Researcher: The target is a DUF1653 domain-containing protein from Cetobacterium: MNKNLWKNNKNSKLYEVLNYNILNCTNEQDGQIMYLYRVFSEEVLDSEGNEKLFVRSEDEFKTKFTKYSL

The starting antibody Fv, numbered sequentially along each chain, is: VH: QVQLQQSGAELVKPGASVKLSCKASGYTFTDYFMHWVKQRPGQGLEWIGEIAPGDGSTNYNQIFEGKATLTVDKSSTTAYLQLSSLTSEDSAVYYCARINSPIFTLAYWGQGTSVTVSS VL: DIVMTQSPSSLTVTAGEKVTMTCKSSQSLLFSRNKKNFLTWYQQIPGQPPKLLIYWASKRYSGVPDRFTGSGSGTDFTLTISSVQAEDLAVYYCQNVYDPAETFGVGTKLELK

In silico complex, binder last:
Amino acid sequence: MNKNLWKNNKNSKLYEVLNYNILNCTNEQDGQIMYLYRVFSEEVLDSEGNEKLFVRSEDEFKTKFTKYSL
Amino acid sequence: QVQLQQSGAELVKPGASVKLSCKASGYTFTDYFMHWVKQRPGQGLEWIGEIAPGDGSTNYNQIFEGKATLTVDKSSTTAYLQLSSLTSEDSAVYYCARINSPIFTLAYWGQGTSVTVSS
Amino acid sequence: DIVMTQSPSSLTVTAGEKVTMTCKSSQSLLFSRNKKNFLTWYQQIPGQPPKLLIYWASKRYSGVPDRFTGSGSGTDFTLTISSVQAEDLAVYYCQNVYDPAETFGVGTKLELK
């Protein structure tokens, strides 16, 4: 099921949001909703072989990505 | 429910510019890329590019860079294709199209706008 | 960029015959995460916009008759019409829907005798 797919407006790659409800606890950004996401169109791994995961604020994510699936 | 209503046929002179419109309804306009496709008479489909209505970001097929400009007006839920420096090679039907989200394919097409560049 | 190659350029057949046409991509269209091929077939009847026919290489879109079958994976794909009908006169396009190069094949024209 591909309900959480978004397309990056600039690079057209597909990303999958894994969690819409991550809270930022950094002092200046406390309580900000963050999206946890990964590249969907390909596997991107870190130096230890784990999948790279990304976070971005909800507001910025919705500006830079367009919903691609429901 | 998804509807893409395109502007009417255009007869234009070489060297002019034309701006085609695609009015979207039946969905949240900023939720989907709008795609544009060219088809010359008796020929195949050529992908022109796409625009993200949320921030206006565009991605073009390189052969249309400098020829095509994609824009949107979010308040009117309308996408635009501007073609510049028209030649007879630009005489074609132009389609706007949107994906069907669960299947990631262009399932919703406008009726097409015919552009004729008279010499 | 992904190059899509369709063959043949045209087919002339008798109604009721089986028709097969091919589409080849220069790169694999199989996505590892969901194991789906991002290859689409469209039907375009003269004077009409293209209509979605097959998605994910093998799934029929809503309302598409069972005589249309898509198959293949990776780089080699086939559209089969098991018993051609008069309303199947059209040009058939394949398209890779793998971003950023959303390219179409040149099409296969289907004609009836």

Modeller: All structures and binding effects discussed here are computed predictions rather than measurements.

Researcher: What does VH serine 101 to threonine do in CDR-H3?

Modeller: The starting reference has no reliable pose, so the serine's contacts are unknown. The design comes out behind in the prediction and is equally unsettled, leaving no structural explanation.

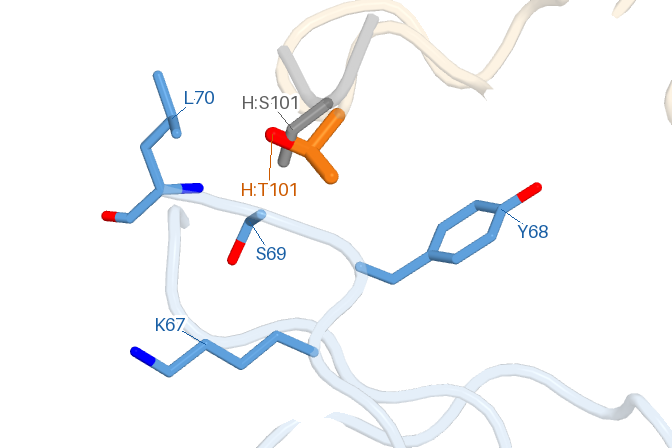
VH serine 101 to threonine near target Tyr68 and Ser69, with the old side chain gray, the new orange and target residues blue. Dashes in these pictures mark polar contacts in a single prediction; some don't hold up in repeat predictions, and the text doesn't count them.

Researcher: And VH aspartate 31 to glutamate in CDR-H1, with VL asparagine 34 to lysine in CDR-L1?

Modeller: Neither original residue has known partners. The predicted effect is negative, again without a dependable pose to explain it.

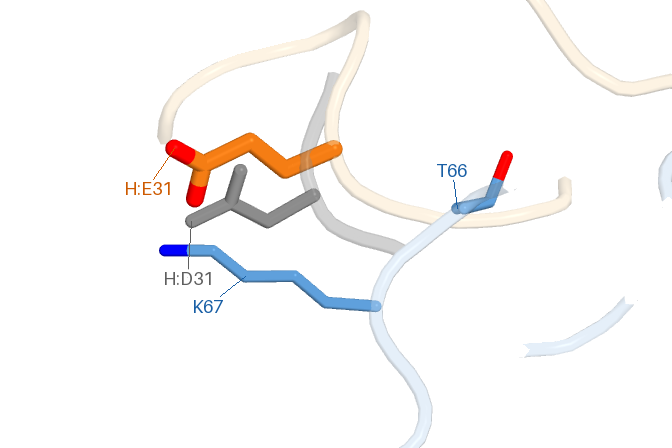
VH aspartate 31 to glutamate, with target Thr66 and Lys67.

Researcher: What about VH phenylalanine 104 to leucine, in CDR-H3?

Modeller: The phenylalanine's contacts are also unknown. The prediction is essentially unchanged and the pose stays uncertain, so the starting design remains the reference.

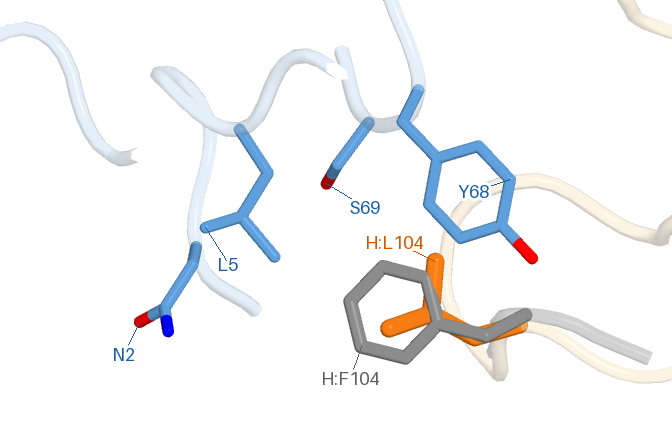
VH phenylalanine 104 to leucine, with target Leu5 and Tyr68.

Researcher: How about VH proline 102 to arginine in CDR-H3, plus VL phenylalanine 31 to methionine in CDR-L1?

Modeller: Neither has defined contacts beforehand. This design comes out ahead in the prediction and becomes the reference. A credible pose appears, with VH Arg102 against target Met1 and Leu70, and VL Met31 against target Phe40 and Ser41. Both flexible side chains may mold to these partly hydrophobic patches, but their contributions cannot be separated.

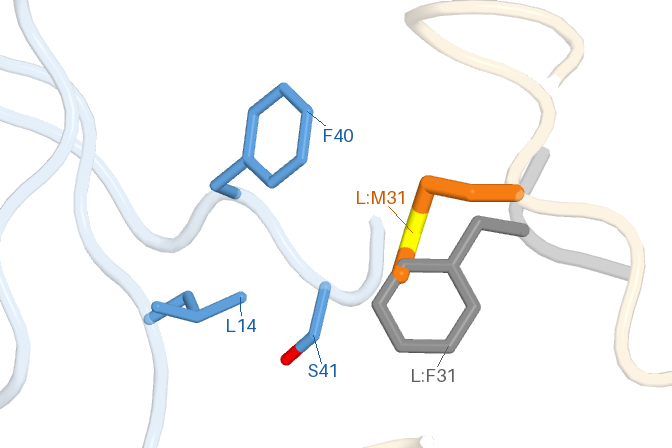
VL phenylalanine 31 to methionine, with target Leu14, Phe40 and Ser41.

Researcher: Suppose VH takes phenylalanine 33 to leucine, serine 57 to aspartate and phenylalanine 104 to threonine?

Modeller: In CDR-H1, Phe33 rests on target Lys7, Asn9, Thr66 and Tyr68. Ser57, in CDR-H2, meets target Asn9 and Lys10, while Phe104 covers target Leu5, Leu14 and Tyr68. The predicted effect is strongly negative. The pose becomes unreliable, perhaps because two broad aromatic surfaces disappear together.

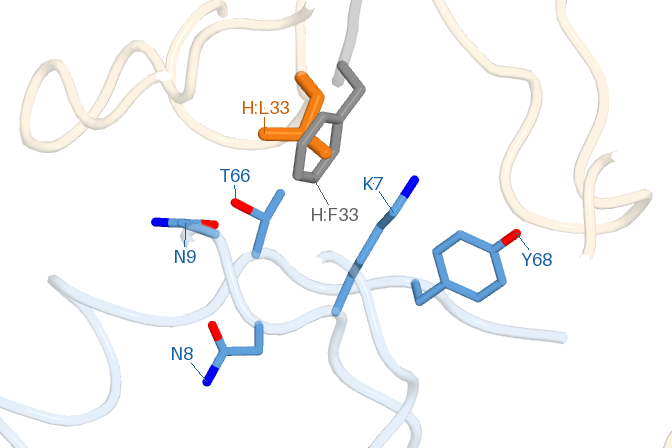
VH phenylalanine 33 to leucine, with target Lys7, Asn9, Thr66 and Tyr68.

Researcher: What of VH glutamate 50 to arginine and aspartate 55 to glutamate, both in CDR-H2?

Modeller: Glu50 forms a salt bridge with target Lys7 and a hydrogen bond with target Ser12; Asp55 hydrogen-bonds to target Asn9. The design falls behind in the prediction. No firm pose remains, and placing a positive charge beside that lysine is the likelier cause.

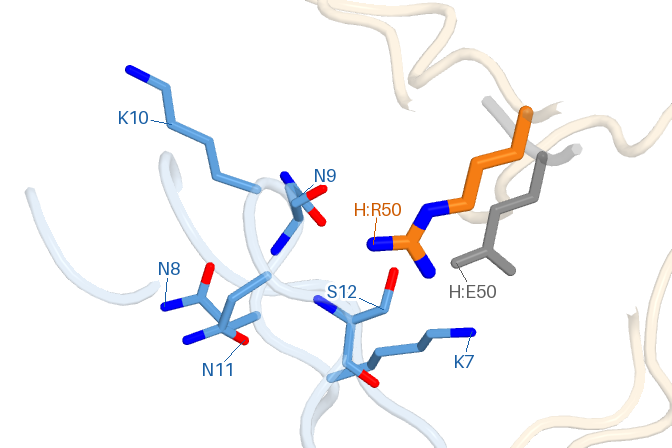
VH glutamate 50 to arginine, overlaid on the earlier pose, with target Lys7 and Ser12.

Researcher: And VL aspartate 99 to proline, in CDR-L3?

Modeller: The aspartate lies against target Ser12 and Lys13. The predicted effect is positive, making this the reference. The proline contacts target Leu14, plausibly a better match for a nonpolar ring, and may stiffen the loop. VH Phe104 trades target Leu14 for Met1 and Ser69, VL Trp56 reaches target Met1, and VH Phe33 and Ser101 leave target Tyr68.

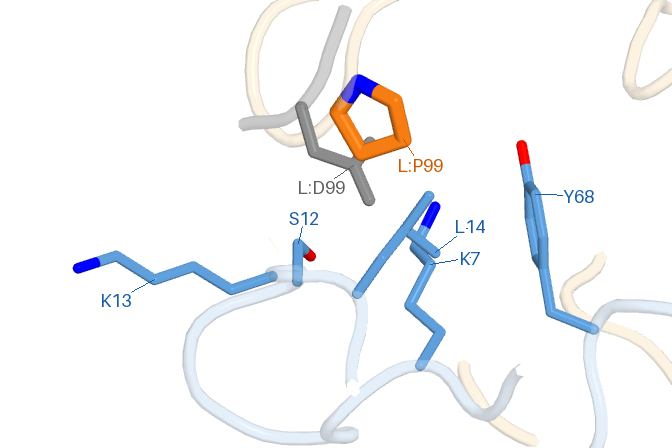
VL aspartate 99 to proline, with target Ser12, Lys13 and Leu14.

Researcher: Next door, what does VL proline 100 to glutamate do?

Modeller: That proline sits on target Ser12. The substitution comes out behind in the prediction. The glutamate touches target Lys13 and hydrogen-bonds to Ser41, but approaches the target's Glu42, while VL Glu102 loses its salt bridge to target Lys7. Repulsion and a looser loop may outweigh the new bond.

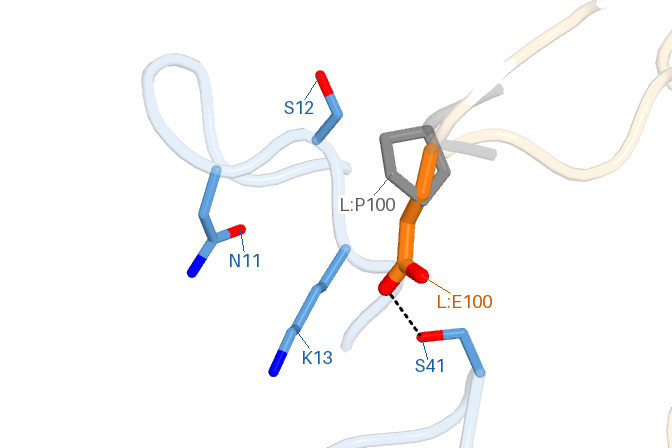
VL proline 100 to glutamate, with target Ser12, Lys13 and Ser41.

Researcher: How do VH phenylalanine 33 to isoleucine and serine 57 to proline fare?

Modeller: Phe33 contacts target Lys7, Asn9 and Thr66, and Ser57 contacts target Asn9. This pair lands far behind in the prediction. The pose is no longer trustworthy; isoleucine may not replace the flat ring, or proline may distort CDR-H2.

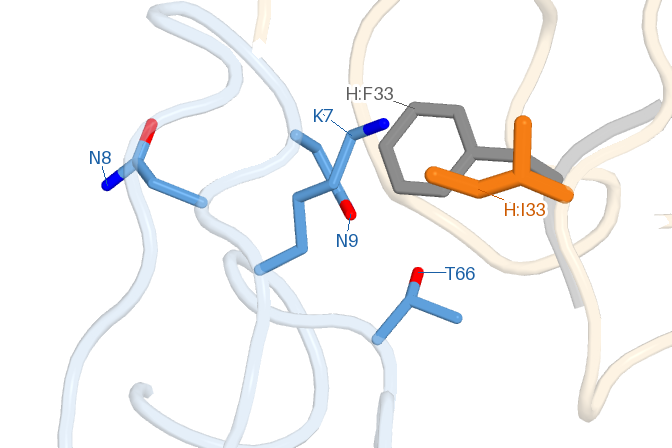
VH phenylalanine 33 to isoleucine, overlaid on the earlier pose, with target Lys7, Asn9 and Thr66.

Researcher: What about VH isoleucine 99 to tryptophan in CDR-H3, with VL tryptophan 56 to serine in CDR-L2?

Modeller: The isoleucine touches target Tyr68, and the original tryptophan target Met1. The predicted effect is negative. VH Trp99 keeps its partner and VH Ser101 gains a hydrogen bond to that tyrosine's backbone, but VL Ser56 makes no lasting contact and VL Glu102 loses its salt bridge. Either crowding or lost hydrophobic cover could be responsible.

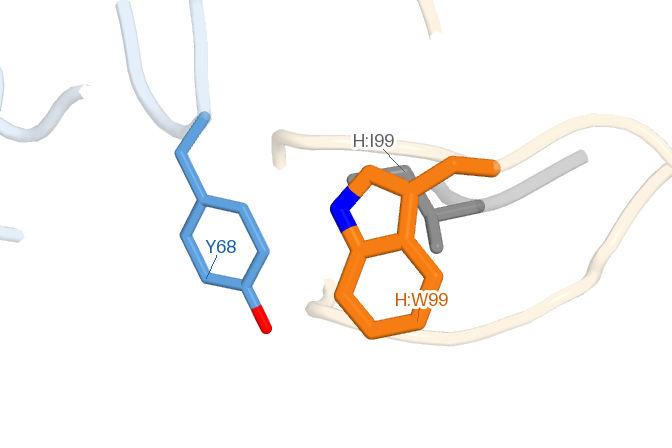
VH isoleucine 99 to tryptophan, with target Tyr68.

Researcher: And VH isoleucine 99 to tyrosine, with VH serine 101 to isoleucine?

Modeller: Ile99 meets target Tyr68, and Ser101 target Ser69 and Leu70. The design comes out behind in the prediction. VH Tyr99 turns to target Lys7, which loses its bridge with VL Glu102, and VH Ile101 shifts to target Trp6, Lys7, Leu14 and Tyr68. The added bulk seems to pull CDR-H3 off the target's C-terminal tail.

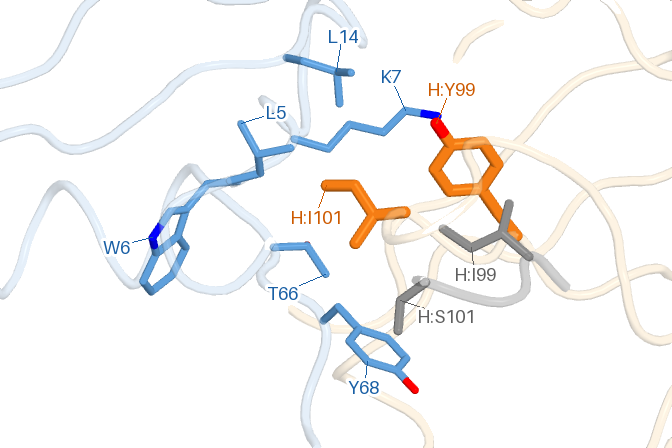
VH serine 101 to isoleucine and isoleucine 99 to tyrosine, the old binder overlaid on the new pose, with target Lys7, Leu14 and Tyr68.

Researcher: What happens with VH aspartate 31 to tyrosine and VL arginine 33 to valine?

Modeller: The aspartate only grazes target Thr66 and Lys67. The CDR-L1 arginine lies against target Phe40 and the like-charged Arg38, hydrogen-bonds to the target backbone at Val39 and Phe40, and forms a salt bridge with target Glu51. The predicted effect is heavily negative. No convincing pose survives, probably because valine cannot supply those polar bonds.

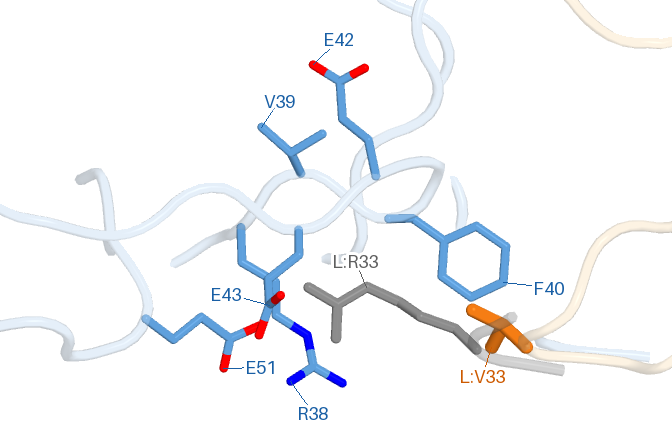
VL arginine 33 to valine, with target Arg38, Val39, Phe40 and Glu51.

Researcher: And VH aspartate 55 to threonine, VL arginine 33 to asparagine and VL proline 99 to glutamate together?

Modeller: The originals engage target Asn9, the target patch around Phe40 and Glu51, and target Leu14, respectively. The prediction puts this design far behind. Its pose is uncertain. Asparagine lacks arginine's reach and charge, though all three substitutions could contribute.

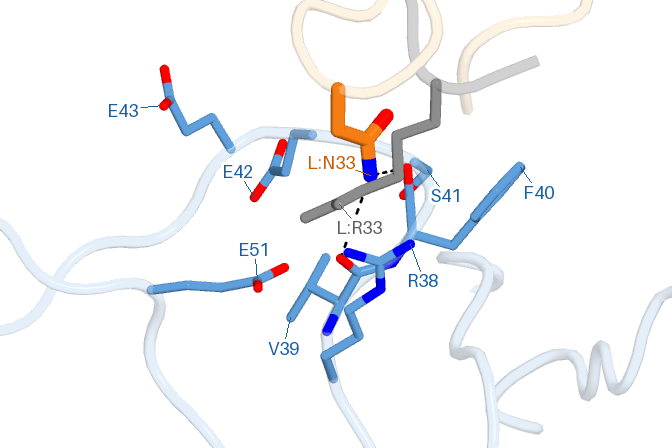
VL arginine 33 to asparagine, with target Val39, Phe40 and Glu51.

Researcher: How about VH aspartate 55 to glutamate, serine 101 to leucine and phenylalanine 104 to leucine?

Modeller: Asp55 bonds to target Asn9, Ser101 touches target Ser69 and Leu70, and Phe104 spans target Met1, Leu5, Tyr68 and Ser69. The combination comes out ahead in the prediction and is the new reference. VH Glu55 preserves the hydrogen bond, VH Leu101 adds target Tyr68 to the serine's partners, and VH Leu104 retains only that tyrosine, which VL Pro99 now also reaches. Nonpolar packing around its ring may explain the gain, although no substitution is isolated here.

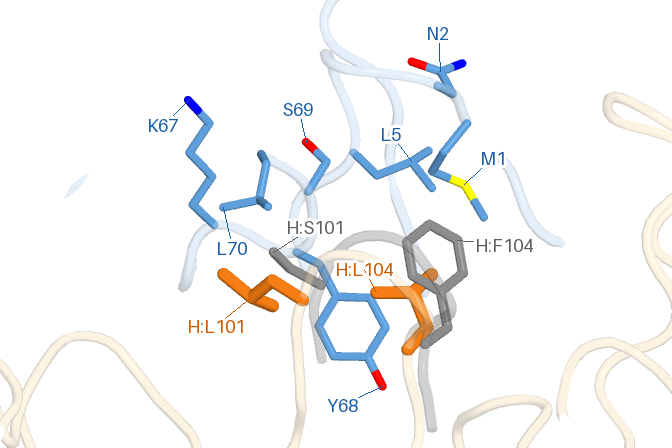
VH phenylalanine 104 and serine 101 to leucine, with target Met1, Tyr68, Ser69 and Leu70.

Researcher: What of VH phenylalanine 33 to histidine with serine 57 to glycine?

Modeller: Phe33 lies on target Lys7, Asn9 and Thr66, and Ser57 on target Asn9 and Lys10. The predicted effect is sharply negative. Histidine loses Asn9 and glycine hardly reaches it. Hydrogen bonds from VH Glu55 to target Asn9 and from VH Asn59 to target Ser12 also vanish, suggesting that the smaller residues leave this target loop poorly supported.

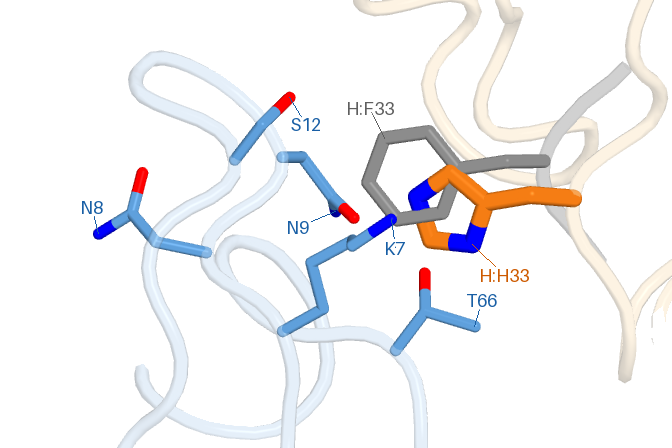
VH phenylalanine 33 to histidine, with target Lys7, Asn9 and Thr66.

Researcher: And VH isoleucine 99 to valine, with VL glutamate 102 to tyrosine in CDR-L3?

Modeller: The isoleucine contacts target Tyr68, and the glutamate makes a salt bridge with target Lys7. This design comes out ahead in the prediction and becomes the reference. VH Val99 keeps target Tyr68, though VL Pro99 loses it, and VL Tyr102 hydrogen-bonds to target Lys7. Since VH Glu50 still pairs with that lysine, a neutral partner may suffice, but the contacts do not clearly explain the gain.

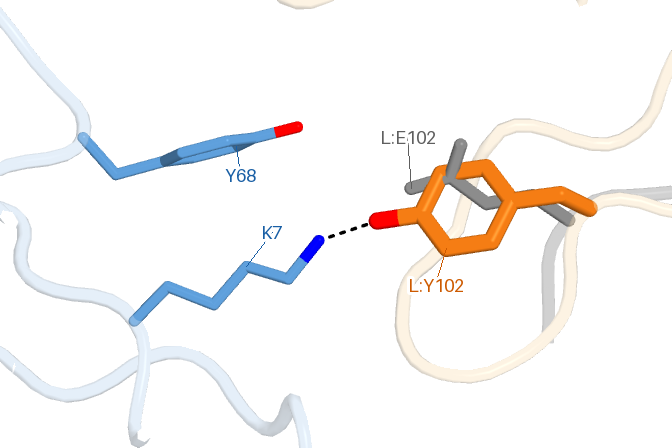
VL glutamate 102 to tyrosine, with target Lys7 and Tyr68.

Researcher: Which design is best overall?

Modeller: That one, far ahead of the start in the prediction and with a confidently modelled interface: VH: QVQLQQSGAELVKPGASVKLSCKASGYTFTDYFMHWVKQRPGQGLEWIGEIAPGEGSTNYNQIFEGKATLTVDKSSTTAYLQLSSLTSEDSAVYYCARVNLRILTLAYWGQGTSVTVSS VL: DIVMTQSPSSLTVTAGEKVTMTCKSSQSLLMSRNKKNFLTWYQQIPGQPPKLLIYWASKRYSGVPDRFTGSGSGTDFTLTISSVQAEDLAVYYCQNVYPPAYTFGVGTKLELK

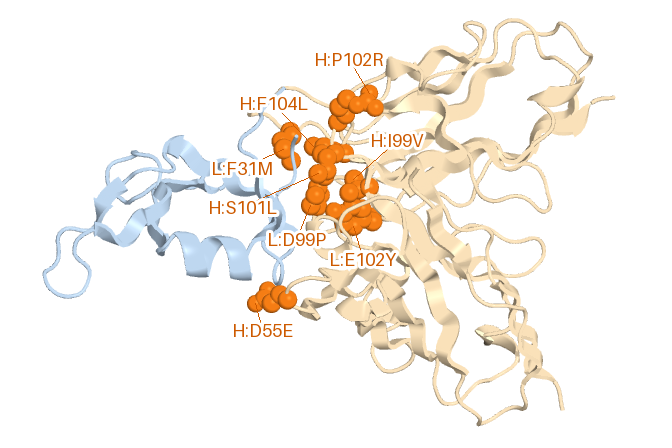
The final complex, with the target pale blue, the binder pale orange and side chains that differ from the start as orange spheres.

Researcher: So what does this target want from a binder?

Modeller: The predictions favor three features. Around target Lys7, Asn9 and Ser12, they favor phenylalanine at VH 33, acids at VH 50 and 55, serine at VH 57 and hydrogen-bond partners at VH 59 and VL 102. Around target Tyr68, Leu70 and Met1, they favor aliphatic residues at VH 99, 101 and 104, flanked by VH Arg102 and VL Trp56. Across target Leu14, Phe40 and Glu51, they favor VL Met31, Arg33 and Pro99, with VL Pro100 beside target Ser12.

They disfavor glutamate at VL 100, near target Glu42. Designs that reverse the charge at VH 50 or put an aromatic at VH 99 also fall behind, and the largest predicted losses come from replacing VH Phe33 with Ser57, or VL Arg33. Those warnings rest on combined substitutions, so individual blame remains an inference.